Student: How does a binder grip a mostly helical surface where hydrophobic side chains lie among glutamates and lysines? The target is an RNA polymerase sigma-70 region 4 domain-containing protein from Campylobacterales.

Target: MNYRKEVRSLIEKLVGDLKEEEALIEALKRKLTKKEFKVFVAQGNGLSKEDIAKEVRIELDRVEEVLKALKKKINQEKIKKELCE

Starting nanobody: QVQLVESGGGLVQAGDSLRLSCAASGRTSIILNVAWFRQAPGKEREFVAAIIDFLDSTYYADSVRGRFTISKDNAKNTVNLRMNSLKSEDTAIYYCAASYSVNLRSYDEEESYKYWGQGTQVTVSS

This is the structural model for those sequences.
């Protein structure tokens, strides 16, 4: 899994450079909820929504809600600044 | 940035139990995936068990399923391998490995792990 690639795929408008992988992971863990981070990692590993629900232990219909919430959060300007150099 | 140190190895009899510990230090907040591998004399290193810490998911090689248990102790920042019903075939050097790149489909591959310990010897005599 490439965290920089996965974050870039979610950001609508990025100005500047994302942090290096290790620092980016630390920032994501600070800014995302546990469930948001778990779902983000599971999707970045190419799991289906059904498998994400199983691995993260949430209802299948909640997977999409969590994906929307994390995308919205990552696109907040103050959050993007925390994810960038 | 991350150092791993295994402990708890030794000489035991077949049927005994043994508990290995893997202590992590340094930038440990990025450790998302921890595994044990082992290498018997004259054999390739093989997967034993893994824990995907943030998912509380555990995985085992078929040869150890039901006998070995991997667990995390958050208070001590250690990952433990409890080995019950040991057999002579379990004789090996056991290595702790960790990664910040979680690979849910390749947790049993050595290439998935960036940080490695020095290994600890487990010898099971009959």
């Amino acid at each position: 899994m490439n965290y920089r690639k996965e974050v870039r795929s979610l950001i609508e408008k990025l100005v500047g450079d994302l942090k290096e992988e290790e620092a980016l992971i630390e920032a994501l863990k600070r800014k995302l909820t546990k469930k948001e981070f778990k779902v983000f990692v599971a999707q970045g590993n190419g799991l289906s929504k059904e498998d994400i629900a199983k691995e993260v232990r949430i209802e299948l219909d909640r997977v999409e809600e969590v994906l929307k919430a994390l995308k919205k959060k990552i696109n907040q300007e103050k959050i993007k600044k925390e994810l960038c150099e | 940035q991350v150092q791993l140190v295994e402990s708890g190895g030794g000489l035991v009899q077949a049927g005994d139990s043994l508990r290995l510990s893997c202590a992590a230090s340094g930038r440990t907040s990025i450790i998302l995936n921890v595994a044990w591998f082992r290498q018997a004399p004259g054999k390739e290193r093989e997967f034993v068990a893994a824990i995907i810490d943030f998912l509380d998911s555990t995985y085992y090689a078929d040869s150890v399923r039901g006998r070995f248990t991997i667990s995390k102790d958050n208070a001590k920042n250690t990952v433990n391998l409890r080995m019950n019903s040991l057999k002579s075939e379990d004789t090996a050097i056991y290595y702790c490995a960790a990664s910040y790149s979680v690979n849910l489909r390749s947790y049993d591959e050595e290439e998935s792990y960036k940080y490695w310990g020095q290994g600890t010897q487990v010898t099971v005599s009959s």

Tutor: It has to cover the greasy patches without stranding charges away from water. Every structure and binding outcome here is computed, not measured. Numbering is sequential along each chain, rather than by an antibody scheme.

Student: The binder's F54, in CDR2, rests against target K38 and V41. Would you expect F54E to loosen its hold?

Tutor: No, the predicted hold is about the same, so F54 stays. Glutamate still touches V41 and hydrogen-bonds to target Y3. New salt bridges nearby may offset lost CDR1 contacts.

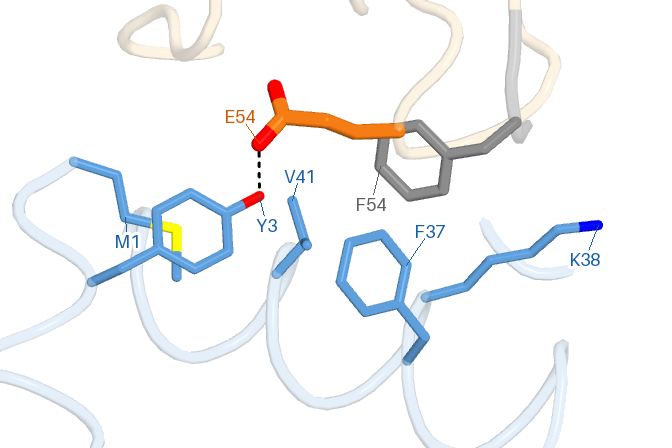
F54E near target Y3, K38 and V41, with the old side chain gray, the new orange and target residues blue. In every panel, a dashed line is a polar contact in that particular model; a bond that most other predictions lack is treated as absent in the text.

Student: Binder I30 touches target E22 and E26, and binder S101 hydrogen-bonds to the target's M1 backbone. Is I30Y+F54I+S101N expected to increase affinity?

Tutor: Yes, an increase is expected, making this the best design so far. Y30 also reaches target I25, I54 meets target F37, and N101 adds packing against M1. Broader hydrophobic coverage may explain it, though no single mutation can take the credit.

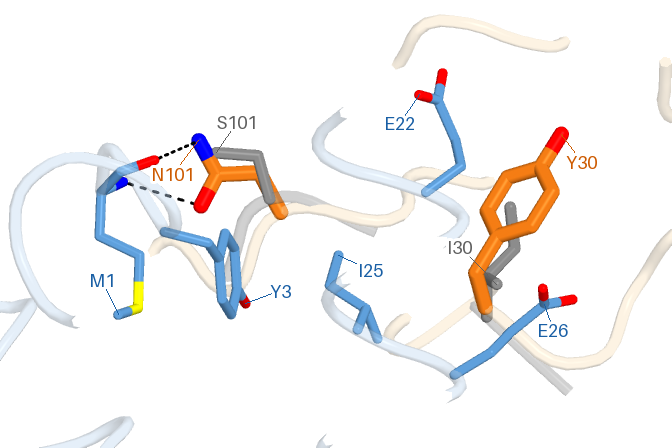
I30Y and S101N with target M1, E22, I25 and E26.

Student: In CDR3, V102 sits against target V41, while N103 grazes target M1 and N45. Does V102Q+N103Y do anything to binding at all?

Tutor: Yes, it greatly weakens predicted binding, leaving no reliable bound arrangement. Glutamine may be too long and polar for valine's place, but the tyrosine could also be responsible.

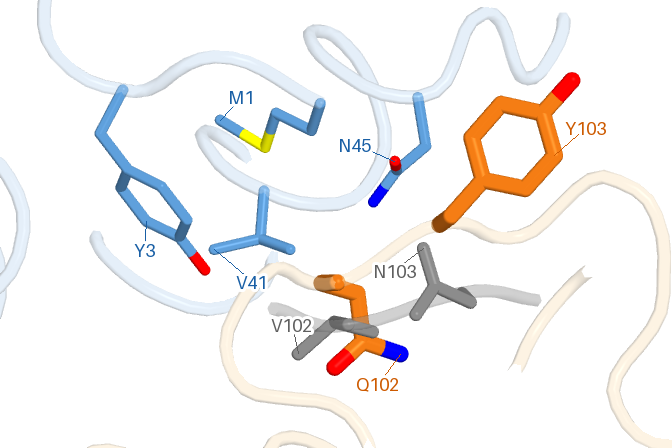
V102Q+N103Y with target M1, V41 and N45.

Student: Does N103D, at that same lightly touching position, undermine the best design so far?

Tutor: Yes, modelled binding weakens. Aspartate only brushes target N45, and binder L32 and L55 lose packing. Its charge may be unwelcome, though the local contacts don't explain those losses.

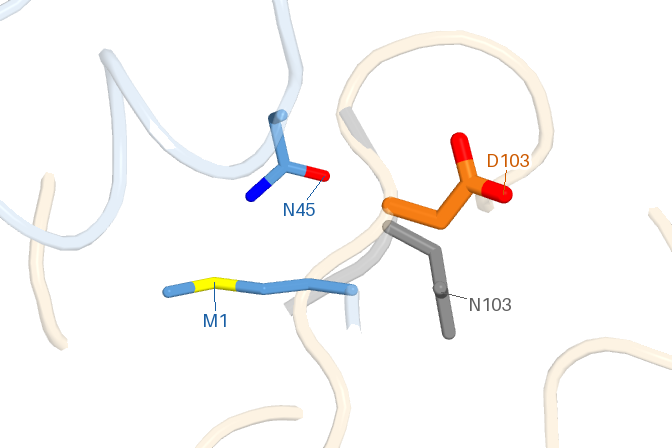
N103D beside target M1 and N45.

Student: Binder R105 hydrogen-bonds to the backbone of target N45. Is the binder improved by R105N?

Tutor: It appears not; predicted binding is far worse, with no dependable complex. Asparagine is probably too short to reach that backbone.

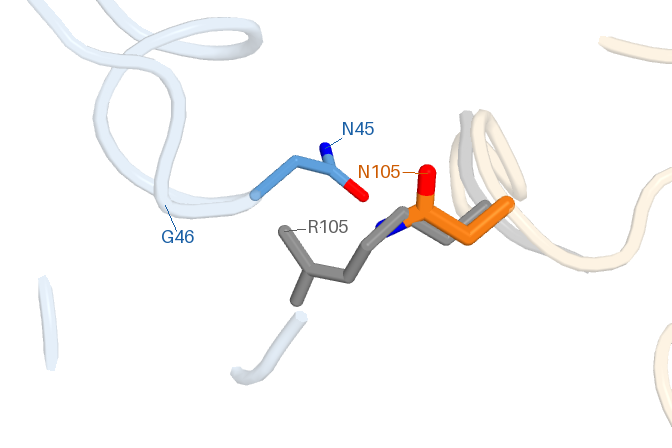
R105N beside target N45 and G46.

Student: Binder D53 has no lasting contact with the target. Would you expect D53L to loosen the hold?

Tutor: No, it is predicted to tighten it, and is carried forward. Leucine makes no lasting contact either, and binder D56 loses its salt bridge to target K38, so the contacts don't explain the gain.

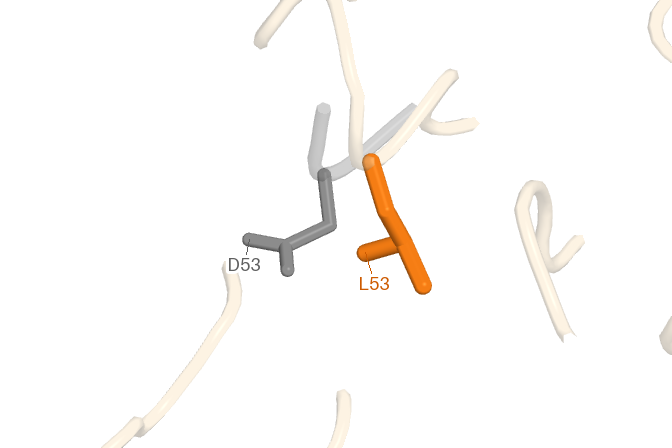
D53L, with no target residue close enough to draw.

Student: Binder L104 lies against target N45 and L47. Is L104Q expected to raise affinity?

Tutor: No, a large decrease is expected, and the binder has no convincing placement. A polar amide probably cannot replace leucine's hydrophobic contact with L47.

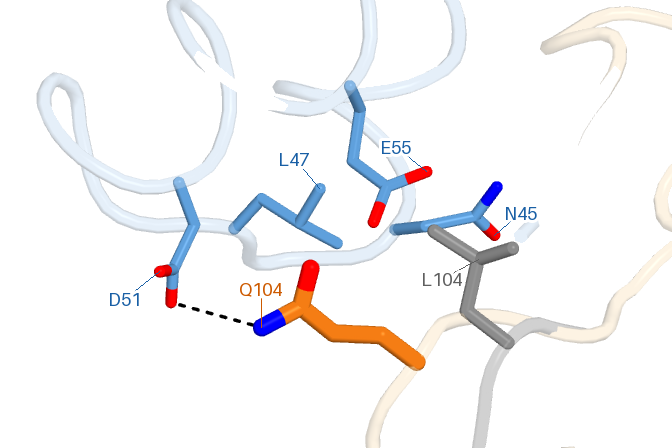
L104Q with target N45, L47, D51 and E55.

Student: Binder Y30 covers target E22, I25 and E26, and binder Y100 covers target E21, E22 and I25. Does Y30F+Y100R undermine what they achieve?

Tutor: Yes, computed binding worsens. F30 keeps the same partners and R100 forms a salt bridge with E22, but binder L32, L55 and Y59 lose contacts. An ion pair may be a poor trade for an aromatic ring, though Y30's missing hydroxyl could matter too.

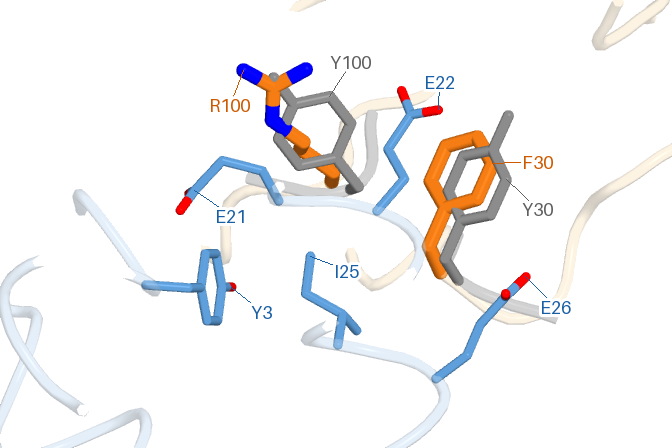
Y30F+Y100R with target E21, E22, I25 and E26.

Student: Binder S29 touches and hydrogen-bonds to target E26. Does S29N affect binding at all?

Tutor: Not really, it is predicted to be neutral, and serine stays. Asparagine loses that hydrogen bond but keeps the packing and a backbone bond with target K29, which may be enough.

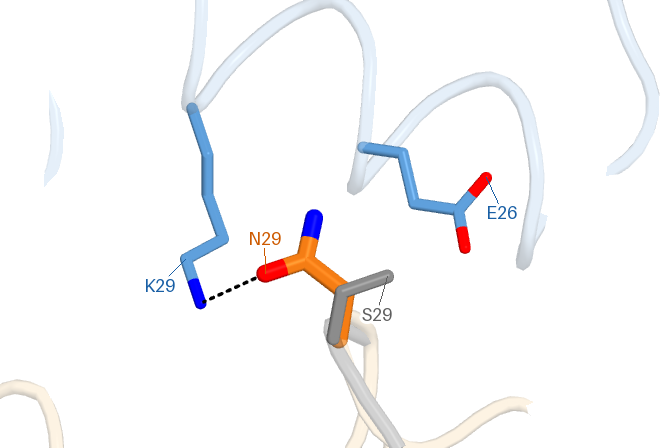
S29N beside target E26 and K29.

Student: Binder S57 hydrogen-bonds to target E55, while binder S112 has no regular target partner. Does S57T+S112N undermine the best design so far?

Tutor: No, it builds on it in the predictions, and both mutations are kept. Threonine retains the bond and adds packing against E55, plausibly through its methyl group. N112 finds no partner, but its contribution cannot be separated out.

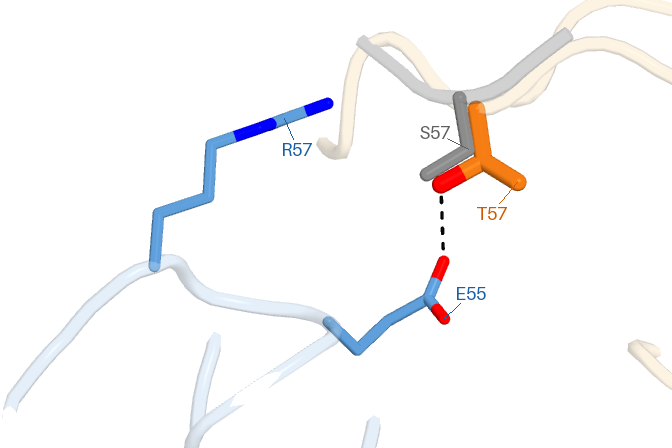
S57T beside target E55 and R57.

Student: Is the binder improved by L104E, replacing the leucine that meets target N45 and L47?

Tutor: It appears not; modelled binding falls sharply, and no credible complex emerges. Burying a carboxylate against L47 would probably be costly.

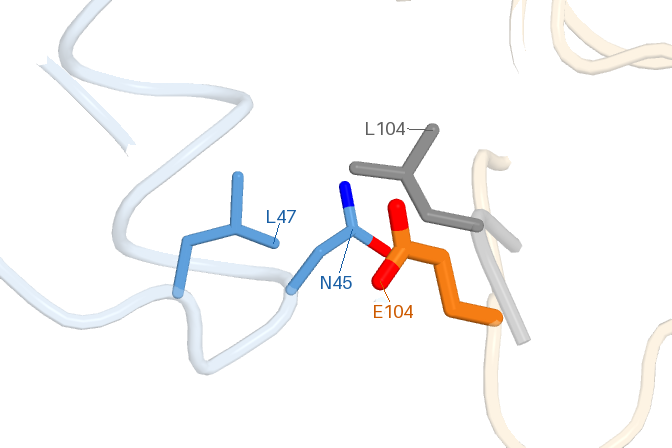
L104E beside target N45 and L47.

Student: Binder N101 bonds to the target's M1 backbone. Binder V102 touches target V41 and makes backbone hydrogen bonds with target M1, Y3 and N45. Would N101S+V102N loosen the hold?

Tutor: Yes, the predicted hold loosens greatly, leaving the binder's position uncertain. The starting design accommodates S101, so suspicion falls on a polar asparagine facing V41.

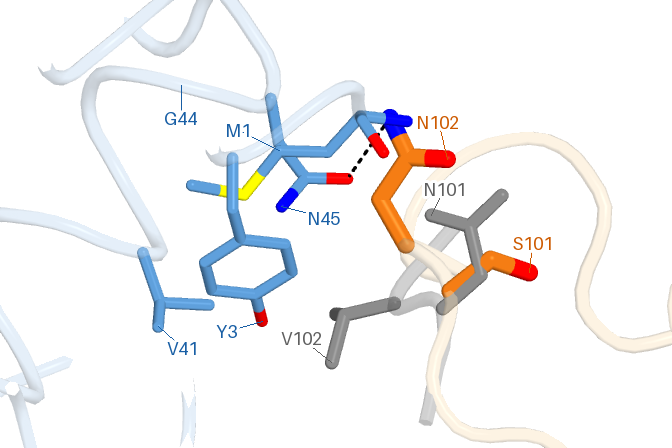
N101S+V102N with target M1, Y3, V41 and N45.

Student: Binder R27 forms a salt bridge with target E26, while binder V102 and L104 cover target V41 and L47. Is R27H+V102D+L104Y expected to increase affinity?

Tutor: No, a steep decrease is expected, with no trustworthy bound structure. A lost ion pair, a buried charge or an oversized ring could each contribute.

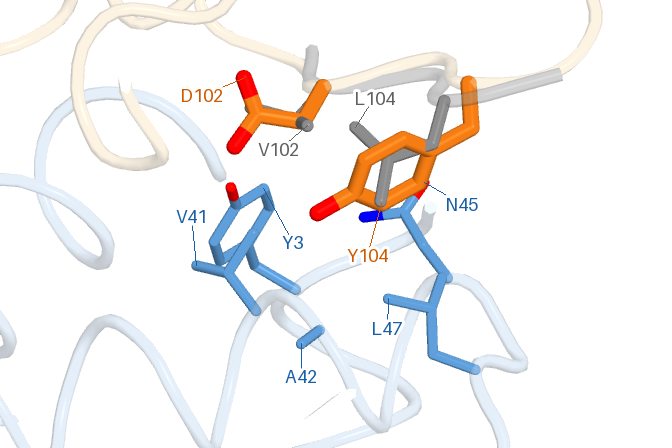
V102D and L104Y with target V41, N45 and L47.

Student: Binder S29 meets target E26 and K29, binder L104 meets target N45 and L47, and binder R105 now only skims target N45 through L47. Does S29R+L104V+R105K do anything to binding?

Tutor: Yes, it weakens predicted binding severely, and no clear fit remains. Valine and lysine preserve the chemistry but may lack the reach, or the new arginine may crowd its neighbours.

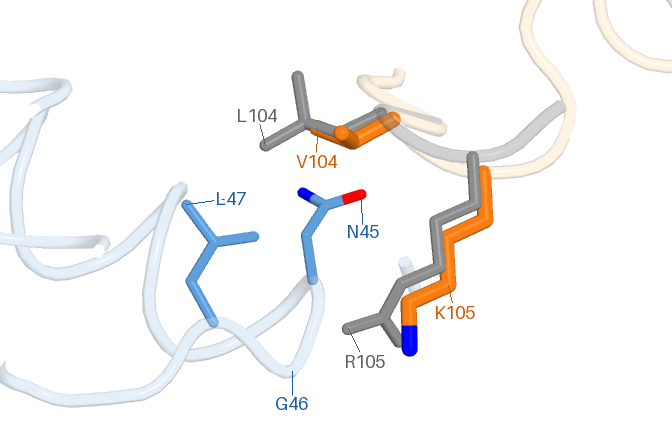
L104V and R105K with target N45, G46 and L47.

Student: Binder S99 makes no consistent target contact. Does S99G undermine what the best design so far does well?

Tutor: No, computed binding improves, and the mutation is kept. Glycine has no consistent contact either, and binder N103 loses a hydrogen bond to target M1. The contacts offer no explanation; perhaps glycine lets CDR3 settle with less strain.

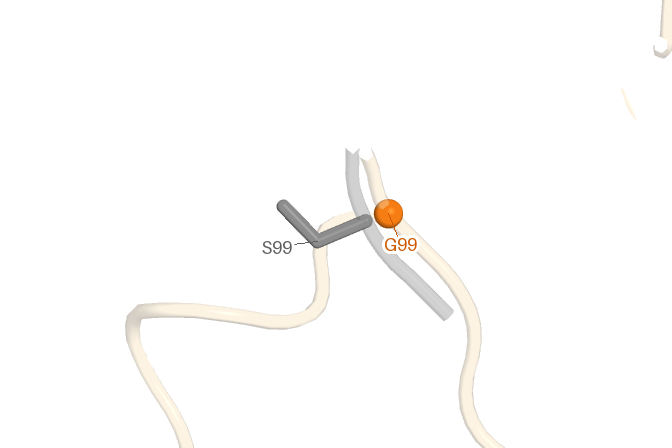
S99G, with no target residue near enough to show.

Student: Binder L55 leans on target K38 and E55, with a backbone hydrogen bond to target R57. Is the binder improved by L55E?

Tutor: It appears not; predicted binding worsens. The new glutamate keeps both packing partners but loses the backbone bond, and its charge probably repels the target's nearby E55.

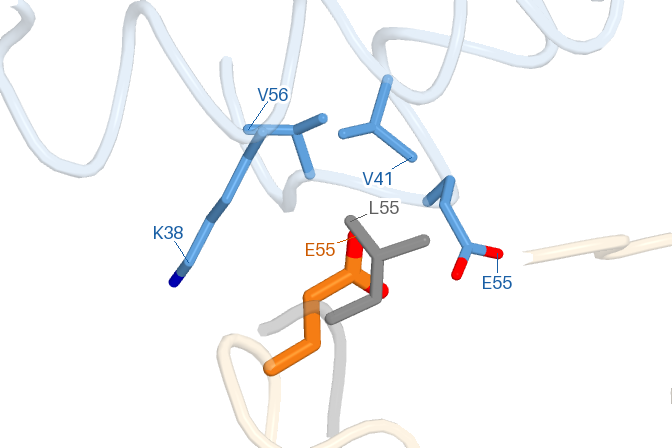
L55E with target K38, V41, E55 and V56.

Student: Which design is best overall?

Tutor: The one carrying I30Y+D53L+F54I+S57T+S99G+S101N+S112N. It is predicted to bind far better than the start, with a confidently modelled interface.

Its sequence: QVQLVESGGGLVQAGDSLRLSCAASGRTSYILNVAWFRQAPGKEREFVAAIILILDTTYYADSVRGRFTISKDNAKNTVNLRMNSLKSEDTAIYYCAAGYNVNLRSYDEEENYKYWGQGTQVTVSS

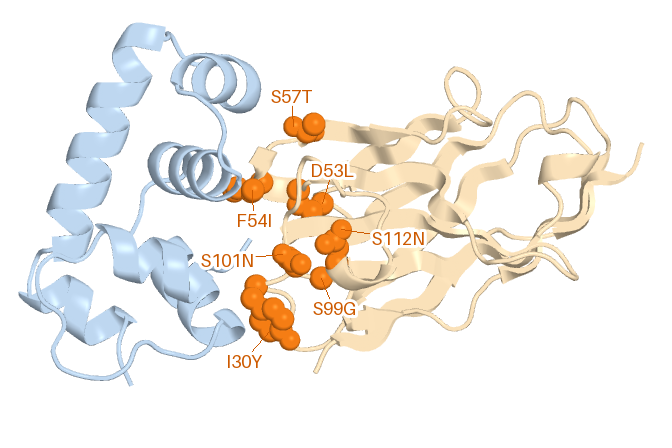
The final complex, with the target pale blue, the binder pale orange and side chains that differ from the start as orange spheres.

Student: So what does this target want from a binder?

Tutor: The predictions favor aliphatic side chains in CDR3: V102 on target V41 and L104 on target L47, supported by backbone hydrogen bonds. The case for L104 is firmer, since V102 only changes alongside other residues. They also favor keeping binder R105 near target N45.

The favored design lays its Y30 and Y100 rings over target E22 and I25, and its hydrophobic L32 and I54 against target F37. Binder R27 and K114 pair with target E26 and E22, while the small, polar T57 bonds to target E55. Binder positions 29 and 54 allow some variation, and L53 and G99 help without steady contact.

The predictions argue against polar or acidic replacements at binder position 104 and probably 102, against acids at 55 and 103, and against shortening R105 to asparagine.